# Walking the Interface: A Minibinder Against a GIY-YIG Domain

An arginine sits near the middle of this binding site, on a target helix, and the binder faces it with two acids and a leucine. A large cation like this can take salt bridges and also lie against greasy side chains, so it is a good place to begin reading the interface. The target is a bacterial GIY-YIG domain-containing protein; the binder is a 92-residue minibinder. Everything below, structures and outcomes alike, is computed: a structure prediction model's view of the interface decides how each mutant fares, and no assay has tested any of it.

Target sequence: MASLKDIDNLVLRFSLEYRRAELPPIRRSEIYSLFSDKSIVPNAKLYWPETWPNSGERGVYAIFSRGKVLYIGKASLQDLGYRVGSYFMYSPDRKSAIPKSGHTWSQQPTSIVTWAVPKELFFEASALEEFLIFNLNSQLPDNTVGKAT

Starting binder sequence: SPTKISQMTDEQFDGVLEYLQDLLAEIAANGNPSPEEVAMRDALRRVLRIMLDFQEAGGSPSDDPEADEDNAEYAVALEGAEAYHRRRKAAQ

The predicted pose of the binder on its target:
């Protein structure tokens, strides 16, 4: 399973190989914990129920379990906050964000990171998502769900 | 040179990689960069590419003659980045 560093390195390579140097940079958020308890996700600096990271921006998001990426998706025509928020609901004790019913995750989601593209370049969200999924392929257990082979 | 990419620990490598990316992002946020900032941006992009290639190769040093040139470019860019960053902080 891929790590945050694996994704960050690919985002950097995408920027260096395919984006002109003059373009505004792709902005990576802090690690956002799905738990209010600050001890659960190491190195997190944002905690549920704080605003989703880069919520008003367009870009790519990754959903992690214990430092390993489960799923990568995009928000190109909608805001990142809308897309990320669509996966989760309050836990009964309201101390965490848990998956909505109807979503199957291979492991319990624990954290989220987002990468924002400039709004004028919203279409880069789709290109970046495809680049990441292609390069990580089998290391994204929940992106390969429903893909036959 | 006493500073080579292959002599860094994983922690040092990761710290330098993050530092250079942060500086690049700071420069790119300036919509009207100076000629010095443009030159630094371009140098940082080359060095970041070199560091990514080194890491993708497993962090193994190479007897490749190009490795000496890569290390020299890295050292010059890092020194220039630190000097530039110090000047920016002093001006705030």
């Amino acid at each position: 399973m891929a790590s945050l560093k694996d994704i960050d390195n690919l985002v950097l390579r995408f920027s260096l190989e395919y984006r002109r140097a003059e373009l505004p940079p792709i902005r990576r958020s802090e690690i956002y914990s799905l738990f209010s308890d600050k001890s659960i996700v190491p190195n997190a600096k944002l905690y549920w129920p704080e605003t989703w990271p880069n919520s008003g921006e367009r870009g790519v998001y990754a959903i992690f379990s214990r430092g390993k990426v489960l799923y990568i998706g995009k928000a190109s025509l909608q805001d990142l906050g809308y897309r990320v928020g669509s996966y989760f609901m309050y836990s009964p004790d309201r101390k965490s964000a848990i998956p909505k019913s109807g979503h199957t995750w291979s492991q319990q989601p624990t954290s989220i990171v987002t990468w924002a593209v400039p709004k004028e370049l919203f279409f880069e969200a789709s290109a970046l998502e495809e680049f990441l999924i292609f390069n990580l392929n089998s290391q994204l257990p929940d992106n390969t769900v429903g893909k036959a082979t | 040179s006493p500073t080579k990419i292959s002599q860094m620990t994983d922690e040092q490598f990761d710290g330098v990689l993050e530092y250079l990316q942060d500086l690049l992002a700071e420069i790119a946020a300036n919509g009207n960069p100076s000629p010095e900032e443009v030159a630094m941006r371009d140098a940082l992009r080359r060095v970041l590419r070199i560091m990514l290639d080194f890491q993708e190769a497993g962090g193994s040093p190479s007897d490749d003659p190009e490795a000496d040139e890569d290390n020299a470019e890295y050292a010059v860019a890092l020194e220039g980045a630190e000097a530039y960053h110090r000047r920016r902080k002093a001006a705030q």

The arginine is target R13. Its helix also offers K5, N9, L12, L16 and E17, and a loop follows with A21, P24, P25 and R27. Two binder helices cover this surface. On helix 1, D14 forms a salt bridge with K5, Q21 lies against L12, and A28 against P25. On helix 2, L48 covers L12, L52 sits over N9, L12 and R13, and D53 and E56 both pair with R13. Nearby, R49 pairs with E17, and R45 hydrogen-bonds to the backbone of L16 and R19.

Each mutant below is built on the current lead, the best design so far. Try to guess each outcome before reading on.

## 1. L17V, I50A and Q55K

Introduce L to V at position 17, I to A at position 50 and Q to K at position 55, and what you get is a large predicted decline in binding. The start remains the current lead. L17, on helix 1, only grazes N9 and L12; I50, on helix 2, has no lasting target contact; Q55, also on helix 2, hydrogen-bonds to N9. The mutant has no reliable predicted pose. One possible reason is that K55 brings positive charge near target K5.

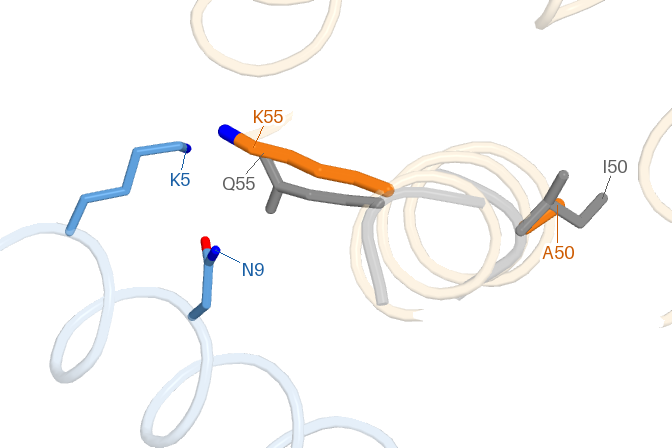
Binder edits Q55K and I50A near target K5 and N9, with the old side chains gray, the new ones orange and the target blue; the mutant is laid onto the earlier pose. Only one of the repeated predictions is pictured each time, with dashes for its possible hydrogen bonds; the description keeps to bonds found in a majority of the models.

## 2. L17E and A28G

Predicted affinity after L to E at position 17 and A to G at position 28 stands far below that of the current lead, which stays in place. Both residues are on helix 1: L17 lightly touches N9 and L12, while A28 rests on P25. The model no longer places the binder with confidence. Putting a charged E17 beside target L12 may contribute, but the paired edits cannot be separated.

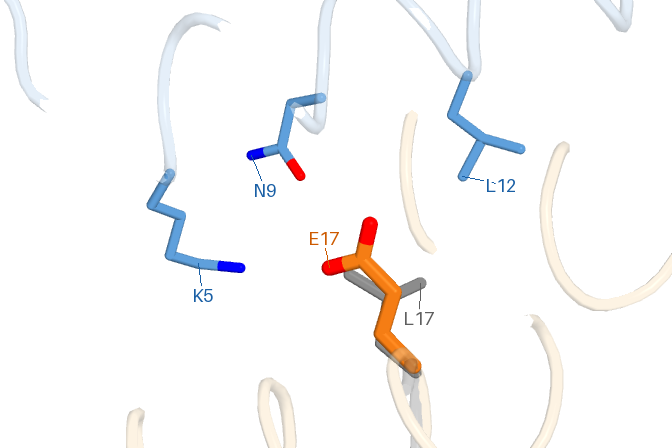
Binder edit L17E near target K5, N9 and L12, laid onto the earlier pose.

## 3. R41I and D42K

Adding R to I at position 41 and D to K at position 42 should make binding weaker, by a plain margin. The lead is unchanged. These neighbors sit on helix 2, near the target's loop. I41 still lies against A21, as R41 does, while K42 loses the slight touch D42 has there. The surviving contact at 41 leaves the decline largely unexplained.

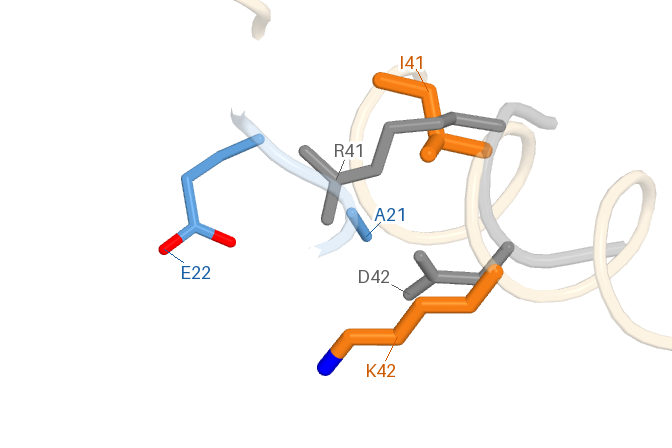
Binder edits R41I and D42K near target A21 and E22.

## 4. A28Q and L48D

In terms of predicted binding, A to Q at position 28 with L to D at position 48 is a large step backward from the current lead, which is kept. A28 on helix 1 lies against P25, and L48 on helix 2 covers L12. Neither contact can be relied on in the mutant, whose pose is uncertain. A likely contributor is D48, which sets a charge against a greasy leucine.

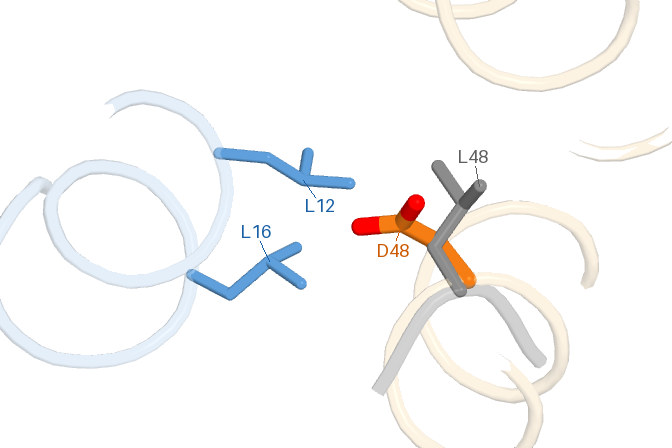
Binder edit L48D near target L12 and L16, laid onto the earlier pose.

## 5. R45M and R49W

Introduce R to M at position 45 and R to W at position 49, and what you get is a large predicted decline in binding. The lead stands. On helix 2, R45 hydrogen-bonds to the backbone of L16 and R19 and lies against L16 and A21; R49 pairs with E17 despite having R13's like charge close by. The mutant gives no dependable pose. Neither replacement carries the positive charge that R49 uses to pair with E17, which may matter here.

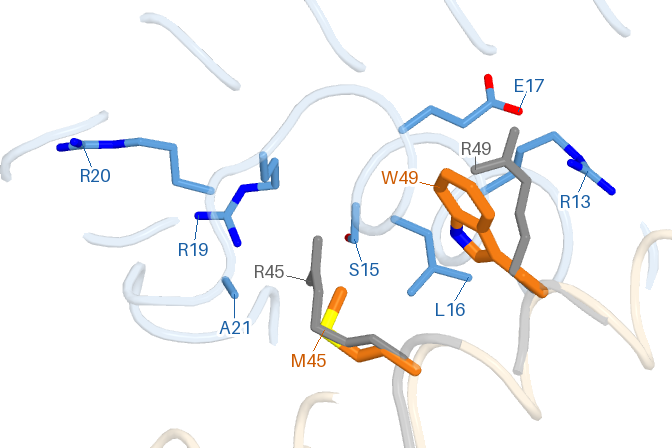
Binder edits R45M and R49W near target R13, S15, L16, E17, R19, R20 and A21, laid onto the earlier pose.

## 6. L17V and Q55Y

Predicted affinity after L to V at position 17 and Q to Y at position 55 stands above that of the current lead, so this mutant becomes the new lead. V17 keeps a light touch on L12. Y55 gives up the hydrogen bond to N9 but lies against both K5 and N9; an aromatic ring plausibly suits that mixed surface. Elsewhere, Q21 now reaches P25 and R27, and D22 pairs with R27, while R45 loses its hydrogen bond to the backbone of R19. V17 also appears in the first mutant, so its effect seems to depend on its company.

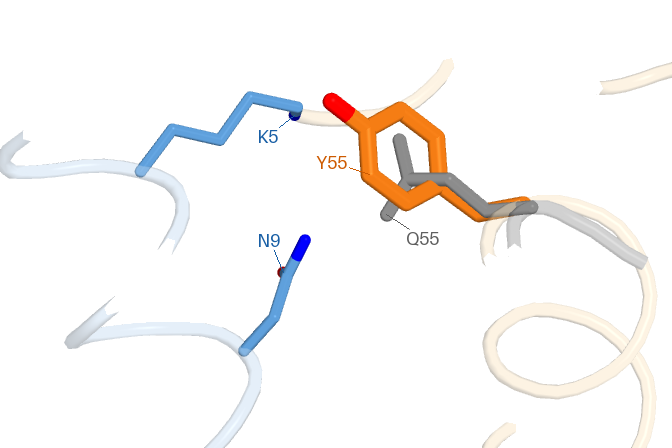
Binder edit Q55Y near target K5 and N9.

## 7. L24Q, P61D and S62D

Adding L to Q at position 24, P to D at position 61 and S to D at position 62 should make binding tighter, by a plain margin. The mutant is carried forward as the lead. Q24, on helix 1, still lies against P25, as L24 does. Positions 61 and 62 are in a binder loop without lasting target contact before or after. Elsewhere D10 gains contact with K5, V17 with L12, and Q21 hydrogen-bonds to R27. The contacts do not show which edit is responsible.

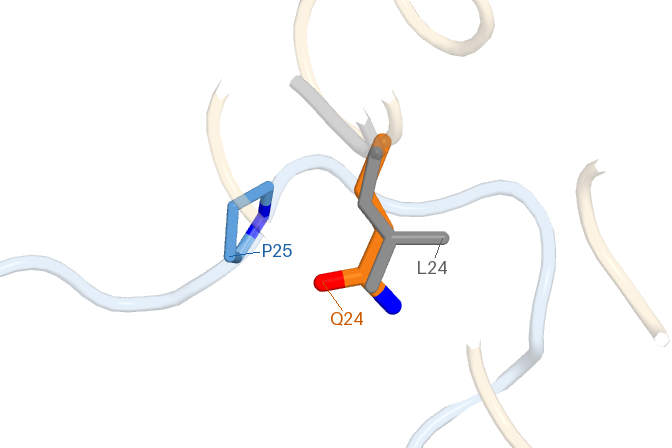
Binder edit L24Q near target P25.

## 8. D10E and D53M

In terms of predicted binding, D to E at position 10 with D to M at position 53 is a large step backward from the current lead, which remains. On helix 1, E10 keeps both the negative charge and the contact with K5. On helix 2, M53 makes no lasting contact where D53 pairs with R13. Losing that charge pair is the likelier cost, though V17's contact with L12 and Q21's hydrogen bond to R27 go too.

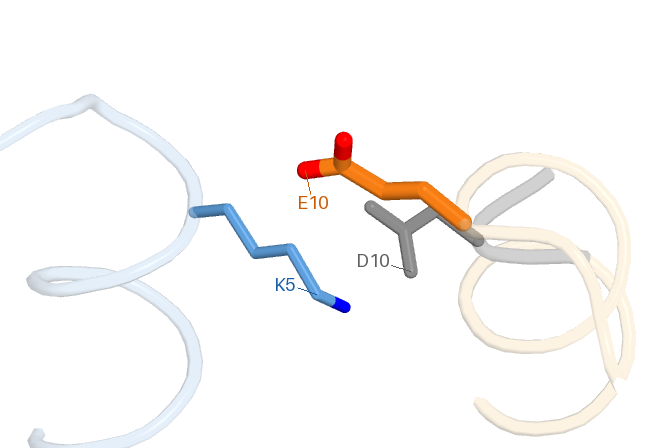
Binder edit D10E near target K5.

## 9. D14K and D53Y

Introduce D to K at position 14 and D to Y at position 53, and what you get is a large predicted decline in binding. The lead is retained. D14 on helix 1 pairs with K5, and D53 on helix 2 with R13; both edits remove the acid, and the predicted pose becomes unreliable. K14 would face K5 with like charge, a plausible source of trouble.

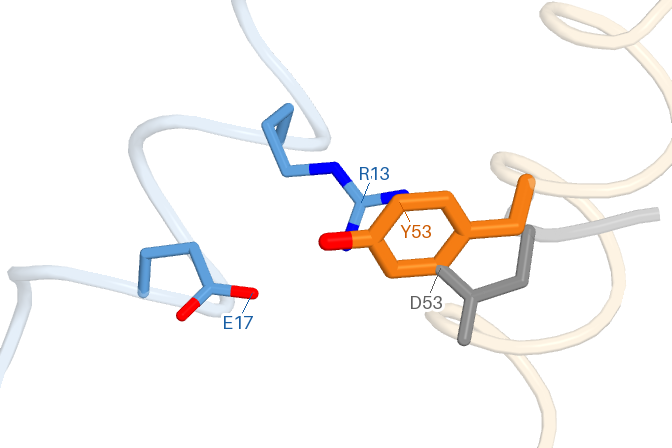
Binder edit D53Y near target R13 and E17, laid onto the earlier pose.

## 10. Q21I, R45N and L48Y

Predicted affinity after Q to I at position 21, R to N at position 45 and L to Y at position 48 stands far below that of the current lead, which is unchanged. Q21 on helix 1 touches P25 and hydrogen-bonds to R27. On helix 2, R45 holds the backbone of L16 and R19, and L48 covers L12 and L16. No confident arrangement survives. I21 cannot offer a side-chain hydrogen bond to R27, but three edits share the blame.

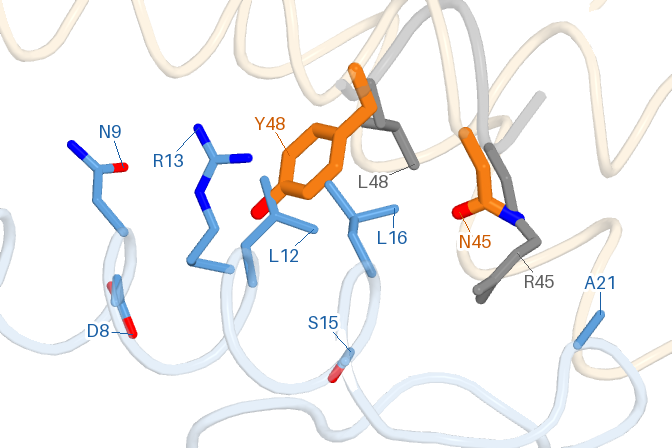
Binder edits R45N and L48Y near target D8, N9, L12, R13, S15, L16 and A21, laid onto the earlier pose.

## 11. Q24Y, A25Y and L52V

Adding Q to Y at position 24, A to Y at position 25 and L to V at position 52 should make binding much weaker. The lead holds. Q24 and A25 on helix 1 both lie against P25; L52 on helix 2 spans N9, L12 and R13. The model finds no trustworthy pose. Two bulky tyrosines side by side may crowd the proline, while V52 is smaller than the leucine it replaces.

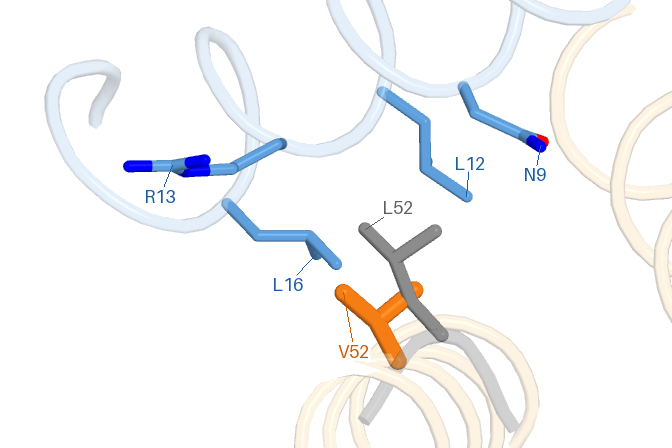
Binder edit L52V near target N9, L12, R13 and L16.

## 12. D10F, A28Y and L52Y

In terms of predicted binding, D to F at position 10, A to Y at position 28 and L to Y at position 52 together are a large step backward from the current lead, which is kept. D10 touches K5 and A28 touches P24, both from helix 1; L52 remains the helix 2 residue over N9, L12 and R13. The mutant's placement is uncertain. Bulk at 28 and 52 may fit poorly, and F10 loses a charge suited to K5.

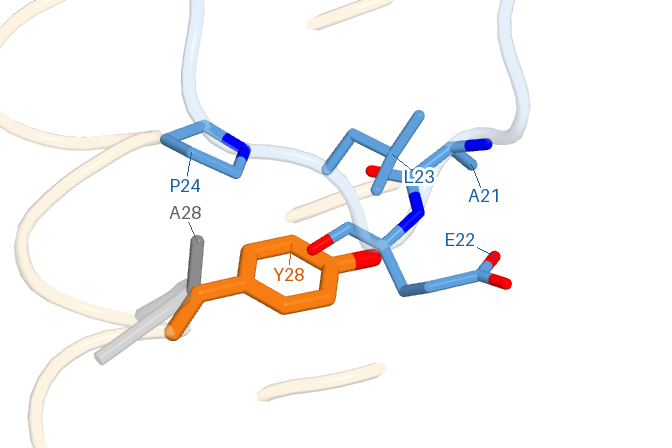
Binder edit A28Y near target A21, E22, L23 and P24, laid onto the earlier pose.

## 13. R41Y and E56L

Introduce R to Y at position 41 and E to L at position 56, and what you get is a large predicted decline in binding. The lead stays. Both sit on helix 2: R41 lies against A21 and E22, and E56 pairs with R13. The pose is no longer dependable. L56 cannot form the salt bridge to R13, a reasonable partial explanation.

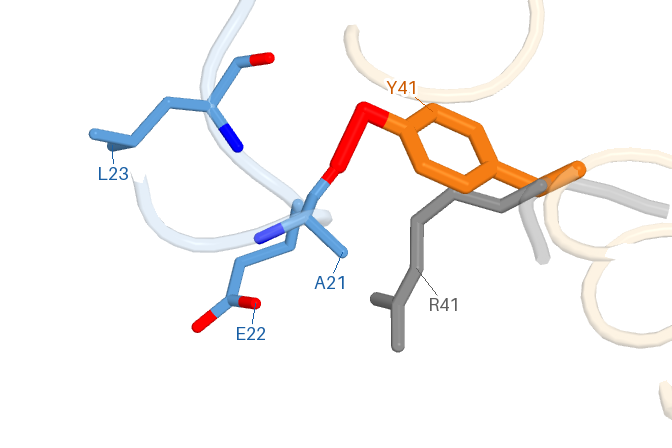
Binder edit R41Y near target A21, E22 and L23.

## 14. D14Q and R41Y

Predicted affinity after D to Q at position 14 and R to Y at position 41 stands far below that of the current lead, which remains. D14 on helix 1 pairs with K5, while R41 on helix 2 touches A21 and E22. Again the binder cannot be placed confidently. Q14 is polar but uncharged, so it cannot replace the salt bridge, which may be part of the cost.

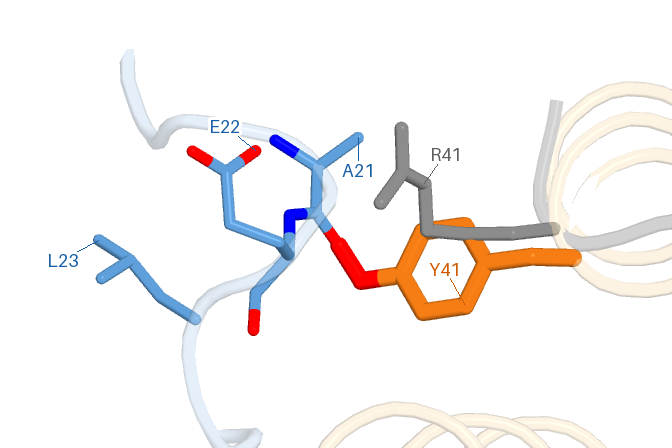
Binder edit R41Y near target A21, E22 and L23, here from the mutant that also carries D14Q.

## 15. Q21R and L52A

Adding Q to R at position 21 and L to A at position 52 should make binding much weaker. The lead is unchanged. On helix 1, Q21 touches P25 and R27 and hydrogen-bonds to R27; on helix 2, L52 covers N9, L12 and R13. Neither set of contacts is secure in the mutant. R21 would bring like charge to R27, and A52 offers little greasy surface; either could contribute.

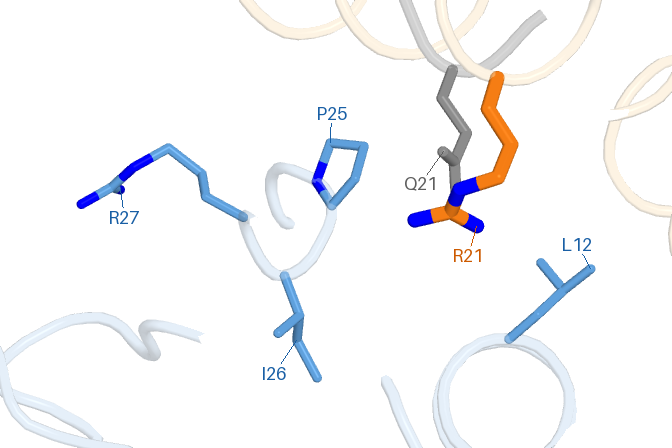
Binder edit Q21R near target L12, P25, I26 and R27.

## 16. F13H and I50K

In terms of predicted binding, F to H at position 13 with I to K at position 50 is a plain improvement over the current lead, and it becomes the new lead. H13 on helix 1 lightly touches K5, N9 and L12, where F13 grazes only the first two. K50 on helix 2, like I50, has no lasting target contact. Q21's backbone now hydrogen-bonds to R27, replacing its side-chain bond, and Q24 hydrogen-bonds to the backbone of A21. D10's packing against K5 and V17's against L12 are lost. The new hydrogen bonds may help, but neither edit can be credited alone.

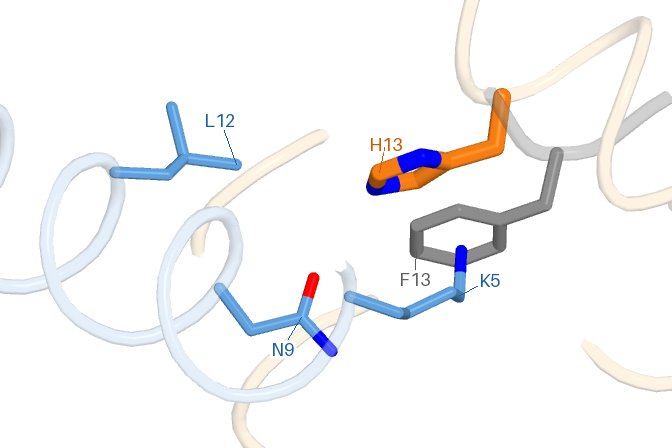
Binder edit F13H near target K5, N9 and L12.

## 17. L20V, L48W and L52S

Introduce L to V at position 20, L to W at position 48 and L to S at position 52, and what you get is a large predicted decline in binding. The lead is kept. L20 on helix 1 brushes L16; on helix 2, L48 covers L12 and L52 covers N9, L12 and R13. No reliable pose remains. S52 is small and polar, a poor substitute for leucine on this surface, though W48 may also disturb the fit.

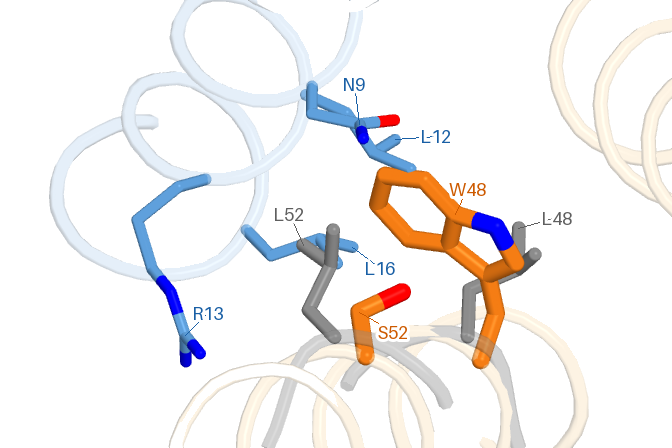
Binder edits L52S and L48W near target N9, L12, R13 and L16, laid onto the earlier pose.

## The final design

The best design is the mutant carrying F13H and I50K on top of L17V, Q55Y, L24Q, P61D and S62D. It is predicted to bind far better than the start, with a confident modelled interface.

Final binder sequence: SPTKISQMTDEQHDGVVEYLQDLQAEIAANGNPSPEEVAMRDALRRVLRKMLDFYEAGGSDDDDPEADEDNAEYAVALEGAEAYHRRRKAAQ

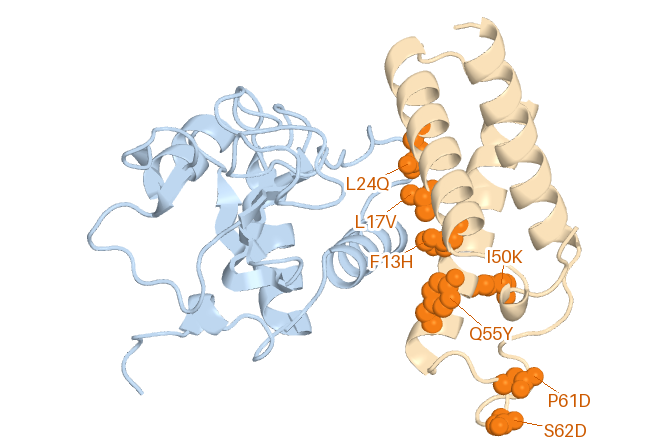
The whole final complex, with the target pale blue, the binder pale orange and the side chains that differ from the start as orange spheres.

## What this target wants from a binder

The predictions favor acids facing the target's basic residues. D53 and E56 pair with R13, and D22 with R27. For K5, the partner is D14 at the start and D10 in the final design. Every mutant that removes an acid at 10, 14, 53 or 56 fares far worse, though always alongside another edit.

They also favor leucine at 48 and 52, over L12 and its neighbors. Aspartate, tyrosine and tryptophan fail at 48; valine, alanine, serine and tyrosine fail at 52. Each comes with company, so the pattern is suggestive rather than proven.

Arginine looks well suited to 45, where it holds the backbone of L16 and R19, and to 49, where it pairs with E17. R41 is also best left alone, though its contacts explain this less clearly.

Near the prolines, small alanines at 25 and 28 and polar glutamines at 21 and 24 are the favored choices. Tyrosines at 24, 25 and 28 appear only in failing combinations.

At the edge, Y55 appears in an improved design and K55 in a failing one. Y55's contact with K5 and N9 is not among the main contacts of the final design, so its lasting role is uncertain. The predictions counsel against placing positive charge near K5 or R27, burying charge against L12, or trading a salt bridge for a greasy side chain.